Designing a minibinder against a Cro/CI family regulator

The site on this target posed a problem of mixed chemistry. Its helices and loops carry acidic and basic side chains among aliphatic and aromatic ones, so a binder had to cover nonpolar surface without stranding a charge away from water. The target was a Cro/CI family transcriptional regulator from Burkholderiales, possibly a single domain of it, and the binder was a helical protein of 83 residues.

Target sequence: MEKLLAYLNSLQKAPRQRFVERCNTSEAYLRKAISKGQRLGESLCIKVDRESGGAVRCEDLRPDVDWAYLRDAPLPQAMQEVAHG

Starting binder: SELLKKMSKEEKEELLKEIEFWLEFSSANFYRKALEIFRKVEEKENATEEDRKKAREEYEKLKEENKKRRELLEKAREAVLNS

Here is the predicted structure of the unmutated complex.
């Protein structure tokens, strides 16, 4: 969470607004979560990683999630079965 | 599919949530891997044109693999929504 705070504080106002909009969240929500030590949901962690260009990684935000496994895992079998018909 | 015929409404809703997660994750993962490919060349002392060509080829392979993964996810989403 300290990396996220530093990242937010490094941005000028306009790029910061675009960043939070692209993450589908708000600066107020992120600053509150940082202040209270709240965990971010996995989907938001992914968006922060993506929109920060990797400056804040999902591994930084949620070290409890096995992101390395997810990056190379095959898609769940159920998805493959329903996609193939 | 046969699996869809056996699934409850609640199971279908959970599968849709998982599909949406994987769609978002594939976008983030592609972007991160693409950045790593080009950062390796940018950080390399005395990078050659051959190094840059290999990076572009690696990027195109990554892009095609991501496209296939996303197409599968989109087909799965459509199948569940139409079930």
């Amino acid at each position: 969470m300290e990396k996220l705070l530093a990242y937010l504080n490094s941005l000028q106002k306009a790029p910061r607004q675009r960043f939070v909009e692209r993450c589908n969240t708000s600066e107020a929500y992120l600053r509150k979560a940082i202040s209270k030590g709240q965990r971010l949901g996995e989907s938001l962690c992914i968006k922060v990683d993506r929109e920060s260009g990797g400056a804040v990684r999902c591994e930084d935000l949620r070290p409890d999630v096995d992101w390395a496994y997810l990056r190379d895992a095959p898609l769940p079998q159920a998805m493959q079965e329903v996609a193939h018909g | 599919s046969e699996l869809l015929k056996k699934m409850s409404k609640e199971e279908k809703e959970e599968l849709l949530k998982e599909i949406e997660f994987w769609l978002e994750f594939s976008s983030a993962n592609f972007y991160r891997k693409a950045l790593e490919i080009f950062r390796k060349v940018e950080e390399k002392e005395n990078a050659t044109e051959e190094d840059r060509k290999k990076a572009r080829e690696e990027y195109e392979k990554l892009k095609e693999e991501n496209k296939k993964r996303r197409e599968l996810l989109e087909k799965a989403r459509e199948a569940v929504l139409n079930s």

All structures and effects described here were computed, and none was confirmed by experiment. The starting binder had no reliably modelled position on the target. Every mutation was made in the binder, and each mutant was built from and compared with the working design, the best one up to that point.

1. L3E left predicted affinity essentially unchanged. It replaced a nonpolar side chain in the binder's first helix with a carboxylate, but neither version docked convincingly, so there were no contacts to compare. The starting sequence remained the working design.

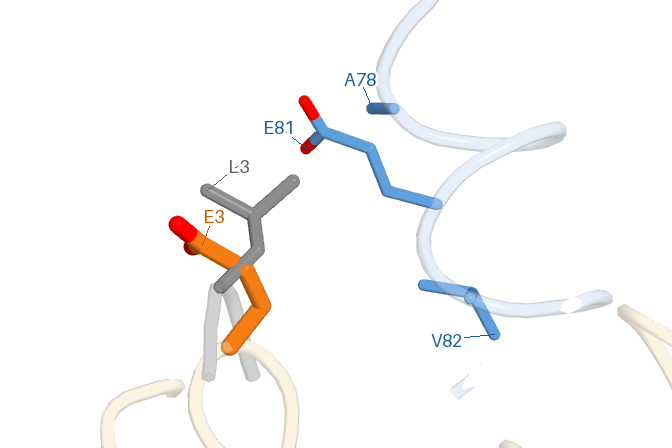
Binder mutation L3E is shown with target A78, E81 and V82; in the close-ups the old side chain is gray, the new one orange and the target's residues blue. Only one of the repeated predictions is pictured each time, with dashes for its possible hydrogen bonds; the discussion ignores those that don't recur across predictions.

2. R69V+A76F decreased predicted affinity. These mutations made the binder's third helix more hydrophobic, removing a positive charge and adding a bulky ring. The placement was uncertain both before and after, leaving no structural explanation for the decrease, and the pair was discarded.

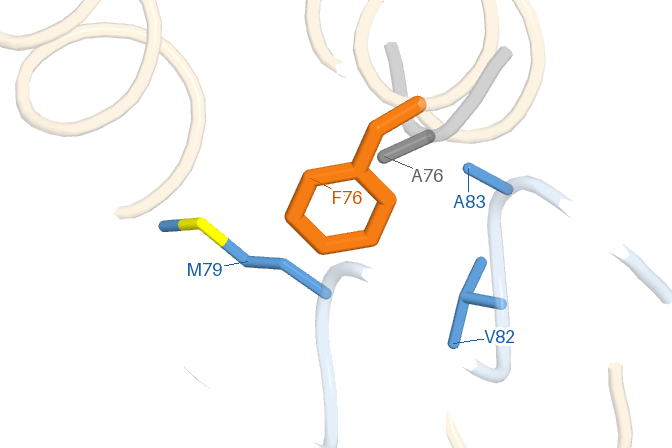
Binder mutation A76F is shown with target M79, V82 and A83.

3. R32N+L72T brought a large increase in predicted affinity and became the working design. The binder now had a defined position on the target. In its third helix, T72 lay against target L75 and Q80, a nonpolar and a polar neighbor that plausibly suited threonine's methyl and hydroxyl groups. N32, in the second helix, made no consistent contact, so any benefit there may have come from removing the long, charged arginine. The credit could not be divided between the two mutations.

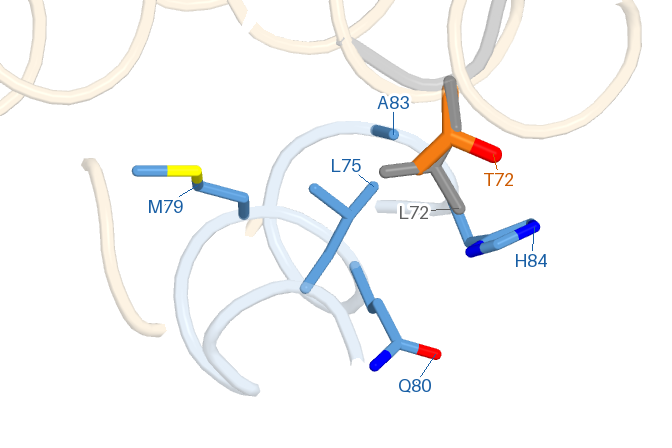
Binder mutation L72T is shown with target L75, M79, Q80, A83 and H84.

4. With F21T+F25L+A79D, predicted affinity fell sharply, and the binder lost its defined position. In the second helix, binder F21 had rested on target E42, while F25 had nestled among target I46, W67, L70 and R71. In the third, binder A79 had touched target V82. Losing two rings and putting a charge beside a valine could each have been costly, and the working design was kept.

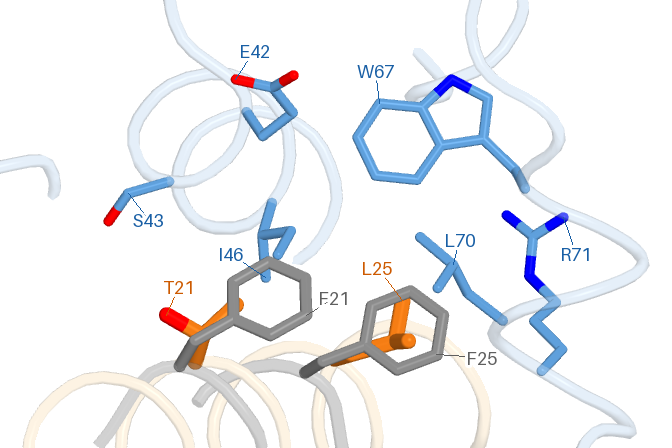
Binder mutations F25L and F21T are shown with target E42, S43, I46, W67, L70 and R71.

5. F21L+E24Q+N29F also caused a large decrease in predicted affinity. No dependable complex was modelled. Along the second helix, binder F21 had contacted target E42, E24 had lain against target K47, and N29 had hydrogen-bonded to the backbone of target R71. The mutant gave up a ring, an acid beside a lysine and an amide whose hydrogen bond phenylalanine could not replace. Which loss mattered most was unresolved, and none of the mutations was kept.

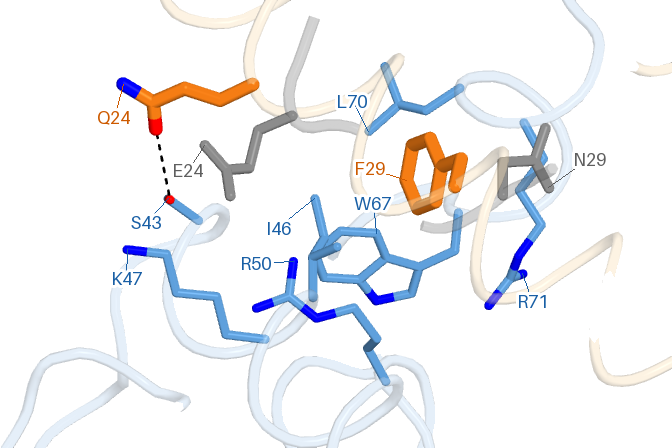
Binder mutations N29F and E24Q are shown with target S43, I46, K47, R50, W67, L70 and R71.

6. K33Y+E36D lowered predicted affinity and was set aside. Binder K33, in the second helix, had formed a hydrogen bond to the backbone of target R71 and a salt bridge with target D72. Tyrosine still leaned on R71 but made neither polar interaction. Binder D36 gained a salt bridge with target R57, where E36 had had no regular partner, although binder R39 now approached that same positive charge. Elsewhere, binder E24 gained a hydrogen bond to target S43, and T72 lost touch with target Q80. The losses apparently outweighed the new bonds.

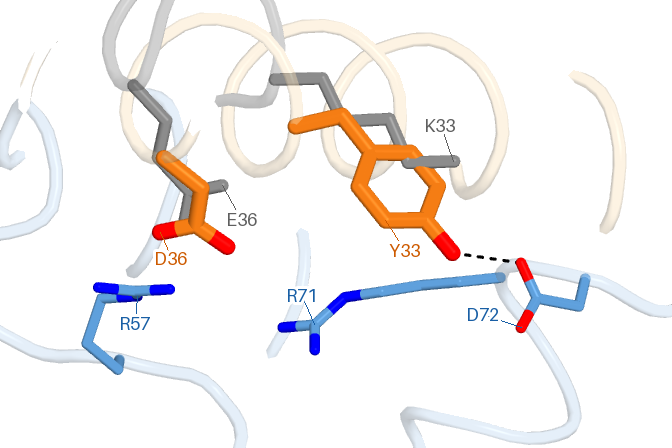
Binder mutations K33Y and E36D are shown with target R57, R71 and D72.

7. T72M on its own decreased predicted affinity greatly. The contacts of binder T72 with target L75 and Q80 gave way to an uncertain placement of the whole binder. Since the design with leucine here had also failed to dock, this spot in the third helix probably favored a compact, partly polar residue over a longer hydrophobic one. The threonine stayed.

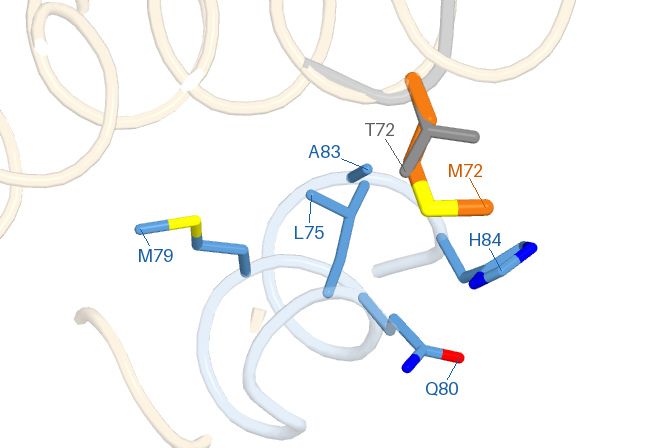
Binder mutation T72M is shown with target L75, M79, Q80, A83 and H84.

8. Predicted affinity dropped steeply with F25A+L73F, which was rejected. The model no longer settled on a binding arrangement. Alanine left only a methyl group where binder F25 had met target I46, W67, L70 and R71, while binder L73, which had touched target L75, became bulkier. A cavity at one position or crowding at the other could have been responsible.

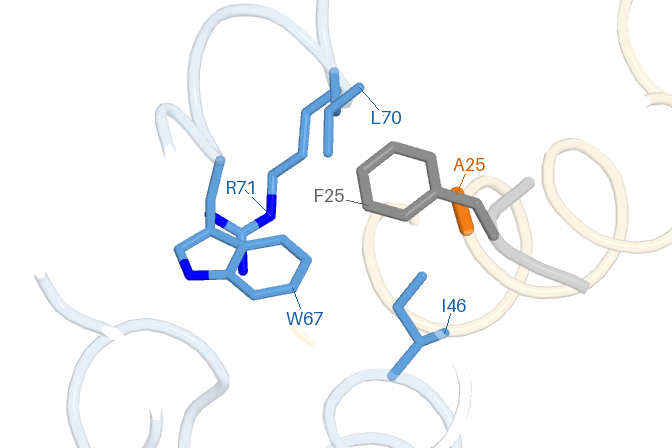
Binder mutation F25A is shown with target I46, W67, L70 and R71.

9. L4Y+F25R+L73N produced another large decrease in predicted affinity. Binder L4 had touched target V82, F25 the cluster around target W67, and L73 target L75, but the mutant could not be placed reliably. Each substitution made a nonpolar contact residue more polar. Arginine at position 25 looked especially ill suited to a largely hydrophobic recess bordered by target R71, though its effect was not isolated. The working design stood.

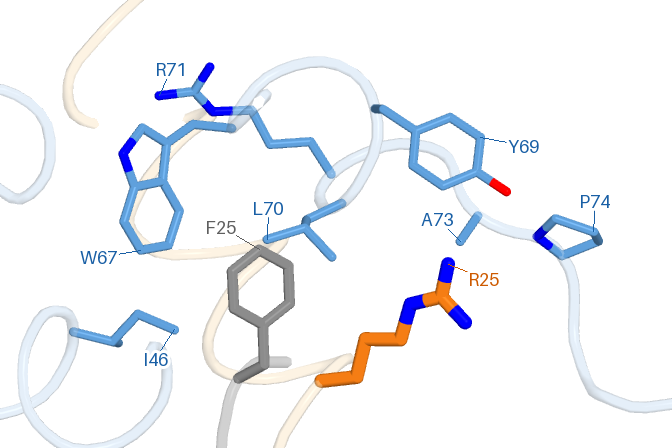
Binder mutation F25R is shown with target I46, W67, Y69, L70, R71, A73 and P74.

10. N32D reduced predicted affinity. The binder's asparagine had had no persistent partner, whereas aspartate formed a salt bridge with target R57 but also came close to the like charge of target D49. Binder A76 lost its contact with target V82 as well. The two side chains are almost the same shape, so repulsion and the cost of desolvating a carboxylate may have exceeded the value of the bridge. The neutral amide was retained.

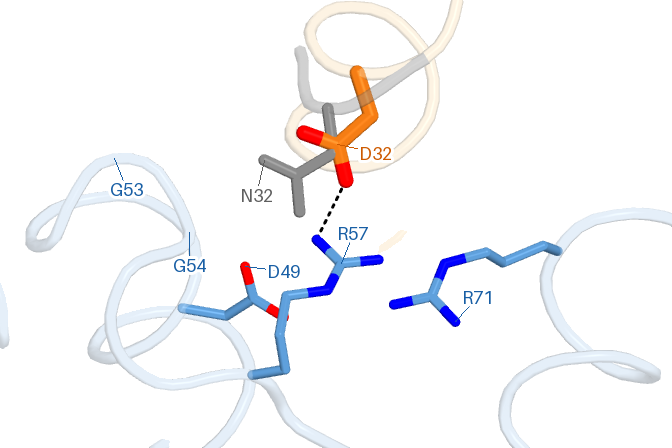
Binder mutation N32D is shown with target D49, G53, G54, R57 and R71.

11. F25V led to a large decrease in predicted affinity. Valine only grazed target I46, L70 and R71 and no longer reached W67, and binder N29 and K33 both lost their hydrogen bonds to the backbone of target R71. New contacts from binder F21, E24 and Y31 to target L70, S43 and G53, respectively, did not compensate. This single mutation suggested that the ring both filled the recess and held the second helix in position for hydrogen bonding, consistent with every other replacement tried here. F25 was kept.

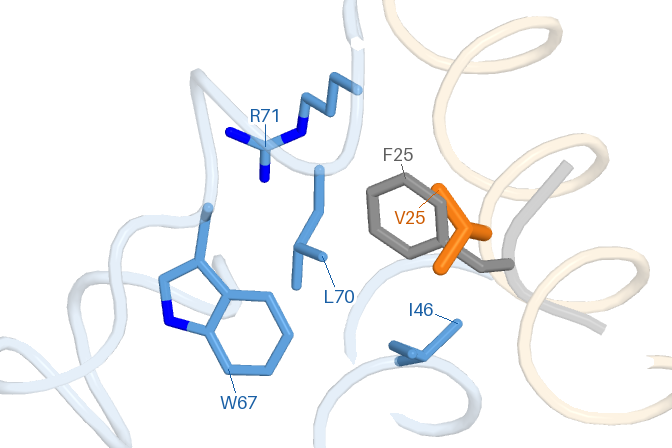
Binder mutation F25V is shown with target I46, W67, L70 and R71.

12. K33R+A76L cut predicted affinity severely and was not carried forward. The complex became too uncertain to show contacts. Arginine preserved the charge with which binder K33 had engaged target R71 and D72, but changed its reach and geometry. Leucine added bulk where binder A76 had fitted against target M79, V82 and A83. Either could have disturbed a close fit.

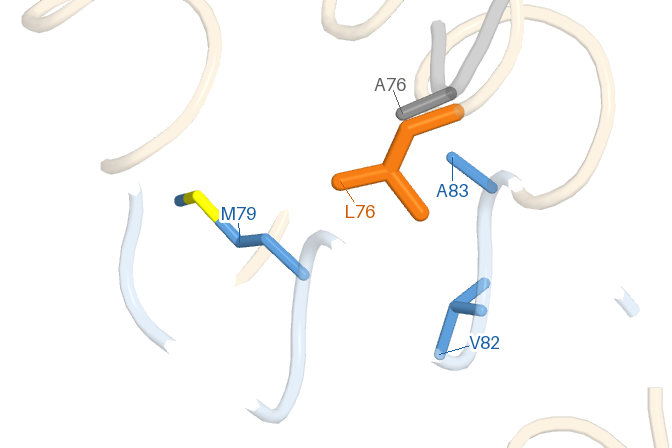
Binder mutation A76L is shown with target M79, V82 and A83.

13. A28F increased predicted affinity substantially and gave a new working design. The alanine, about one turn along the binder's second helix from F25, had only brushed target I46 and R50. Phenylalanine made firm contact with target I46, D49 and C58, apparently filling space that a methyl group had left open. Binder E24 also gained a hydrogen bond to target S43 and contact with I46, although A76 drew away from target V82.

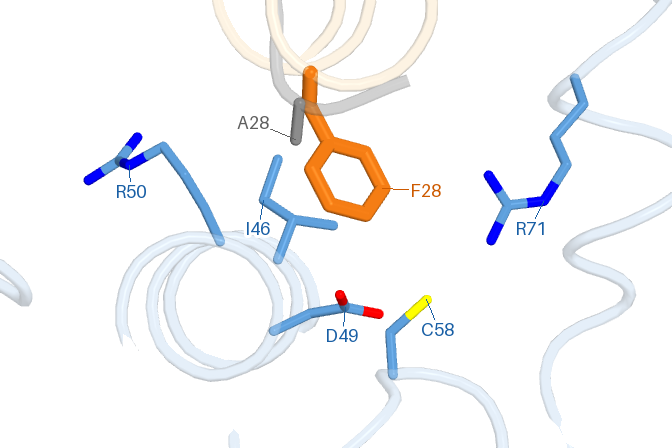
Binder mutation A28F is shown with target I46, D49, R50, C58 and R71.

14. With L15F+S26T+R69K, predicted affinity increased, and all three mutations entered the working design. Binder L15, in the second helix, had reached only target M79, while phenylalanine spread across A78, M79 and V82. Neither serine nor threonine at binder position 26 engaged the target consistently. K69 preserved the arginine's hydrogen bond to the backbone of target A73 and its contact with L75. Target V82 also regained contact with binder A76 while losing L4 and A79. The broader nonpolar coverage by F15 was the likeliest explanation, but it was not tested alone.

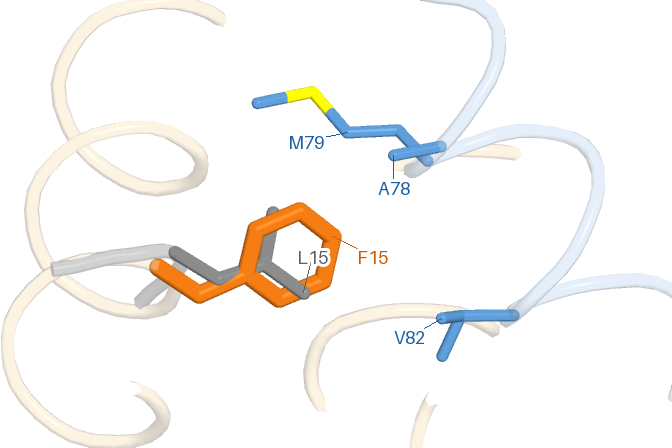
Binder mutation L15F is shown with target A78, M79 and V82.

15. A76G+A79F caused a large decrease in predicted affinity and was dropped. In the third helix, glycine lost the alanine's contact with target M79 and only skimmed V82 and A83. Binder F79 met target V82 more fully than alanine had, and binder E18 and T72 picked up contacts with target M79 and A83, respectively. Glycine may have left a gap and weakened the helix, or the new ring may have distorted the fit.

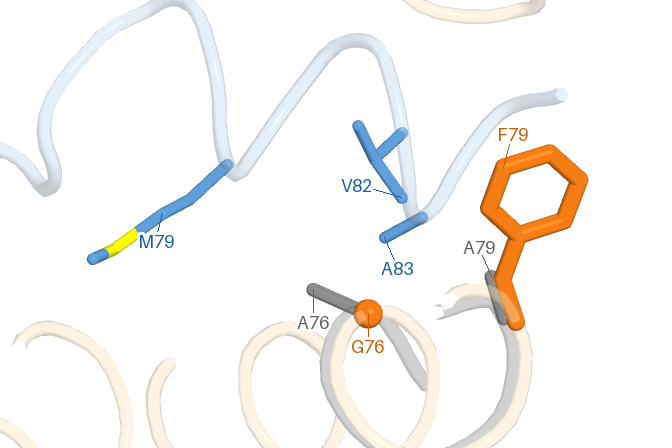
Binder mutations A76G and A79F are shown with target M79, V82 and A83.

16. F21Y decreased predicted affinity markedly. Binder F21 had lain against target E42 and S43. Tyrosine kept E42 but exchanged S43 for I46, and binder E24 lost its own contact with target I46. The added hydroxyl, which gained no evident hydrogen bond, may have shifted the ring unfavorably, although these modest changes did not fully explain so large an effect. Phenylalanine was retained.

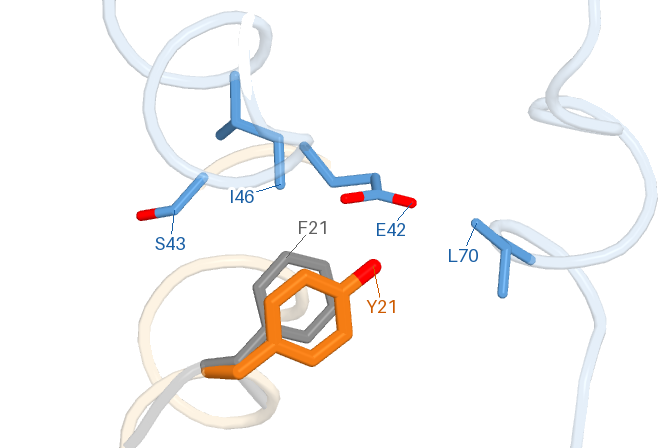
Binder mutation F21Y is shown with target E42, S43, I46 and L70.

The best design overall was mutant 14, carrying L15F+S26T+A28F+R32N+R69K+L72T. It had a confidently modelled interface and far higher predicted affinity than the starting binder.

Final binder: SELLKKMSKEEKEEFLKEIEFWLEFTSFNFYNKALEIFRKVEEKENATEEDRKKAREEYEKLKEENKKKRETLEKAREAVLNS

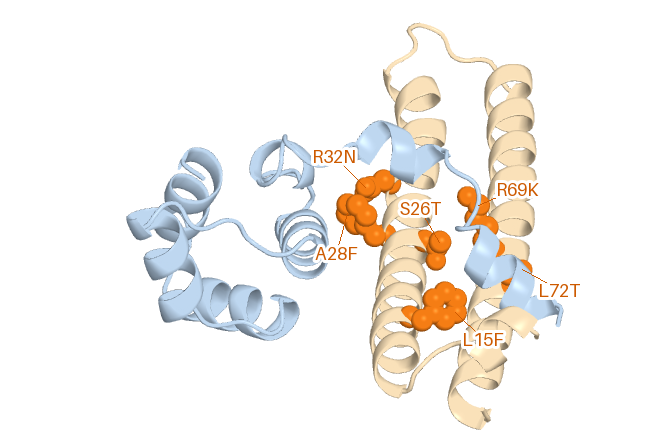
The whole final complex is shown with the target in pale blue, the binder in pale orange and the side chains that differ from the start as orange spheres.

For this target, the predictions favored an aromatic face on the binder's second helix. Single mutations supported phenylalanine at position 25 against target I46, W67, L70 and R71, at 28 against target I46, D49 and C58, and at 21 beside target E42 and S43. Binder F15, I19 and W22 extended the nonpolar surface around target M79. Polar residues bordered this face, with binder E24 bonding to target S43 and K47, N29, N32 and K33 to target R71, and K33 also to target D72.

On the third helix, the predictions favored compact residues, threonine at 72 and alanine at 76, with binder K69 bonding to the backbone of target A73 and L73 covering target L75. They argued against shrinking F25, adding a hydroxyl to F21, placing methionine at 72 or putting an acid at 32 near target D49. Replacing binder N29, K33, L73 or A76 was also unfavorable, though each was changed only alongside other mutations.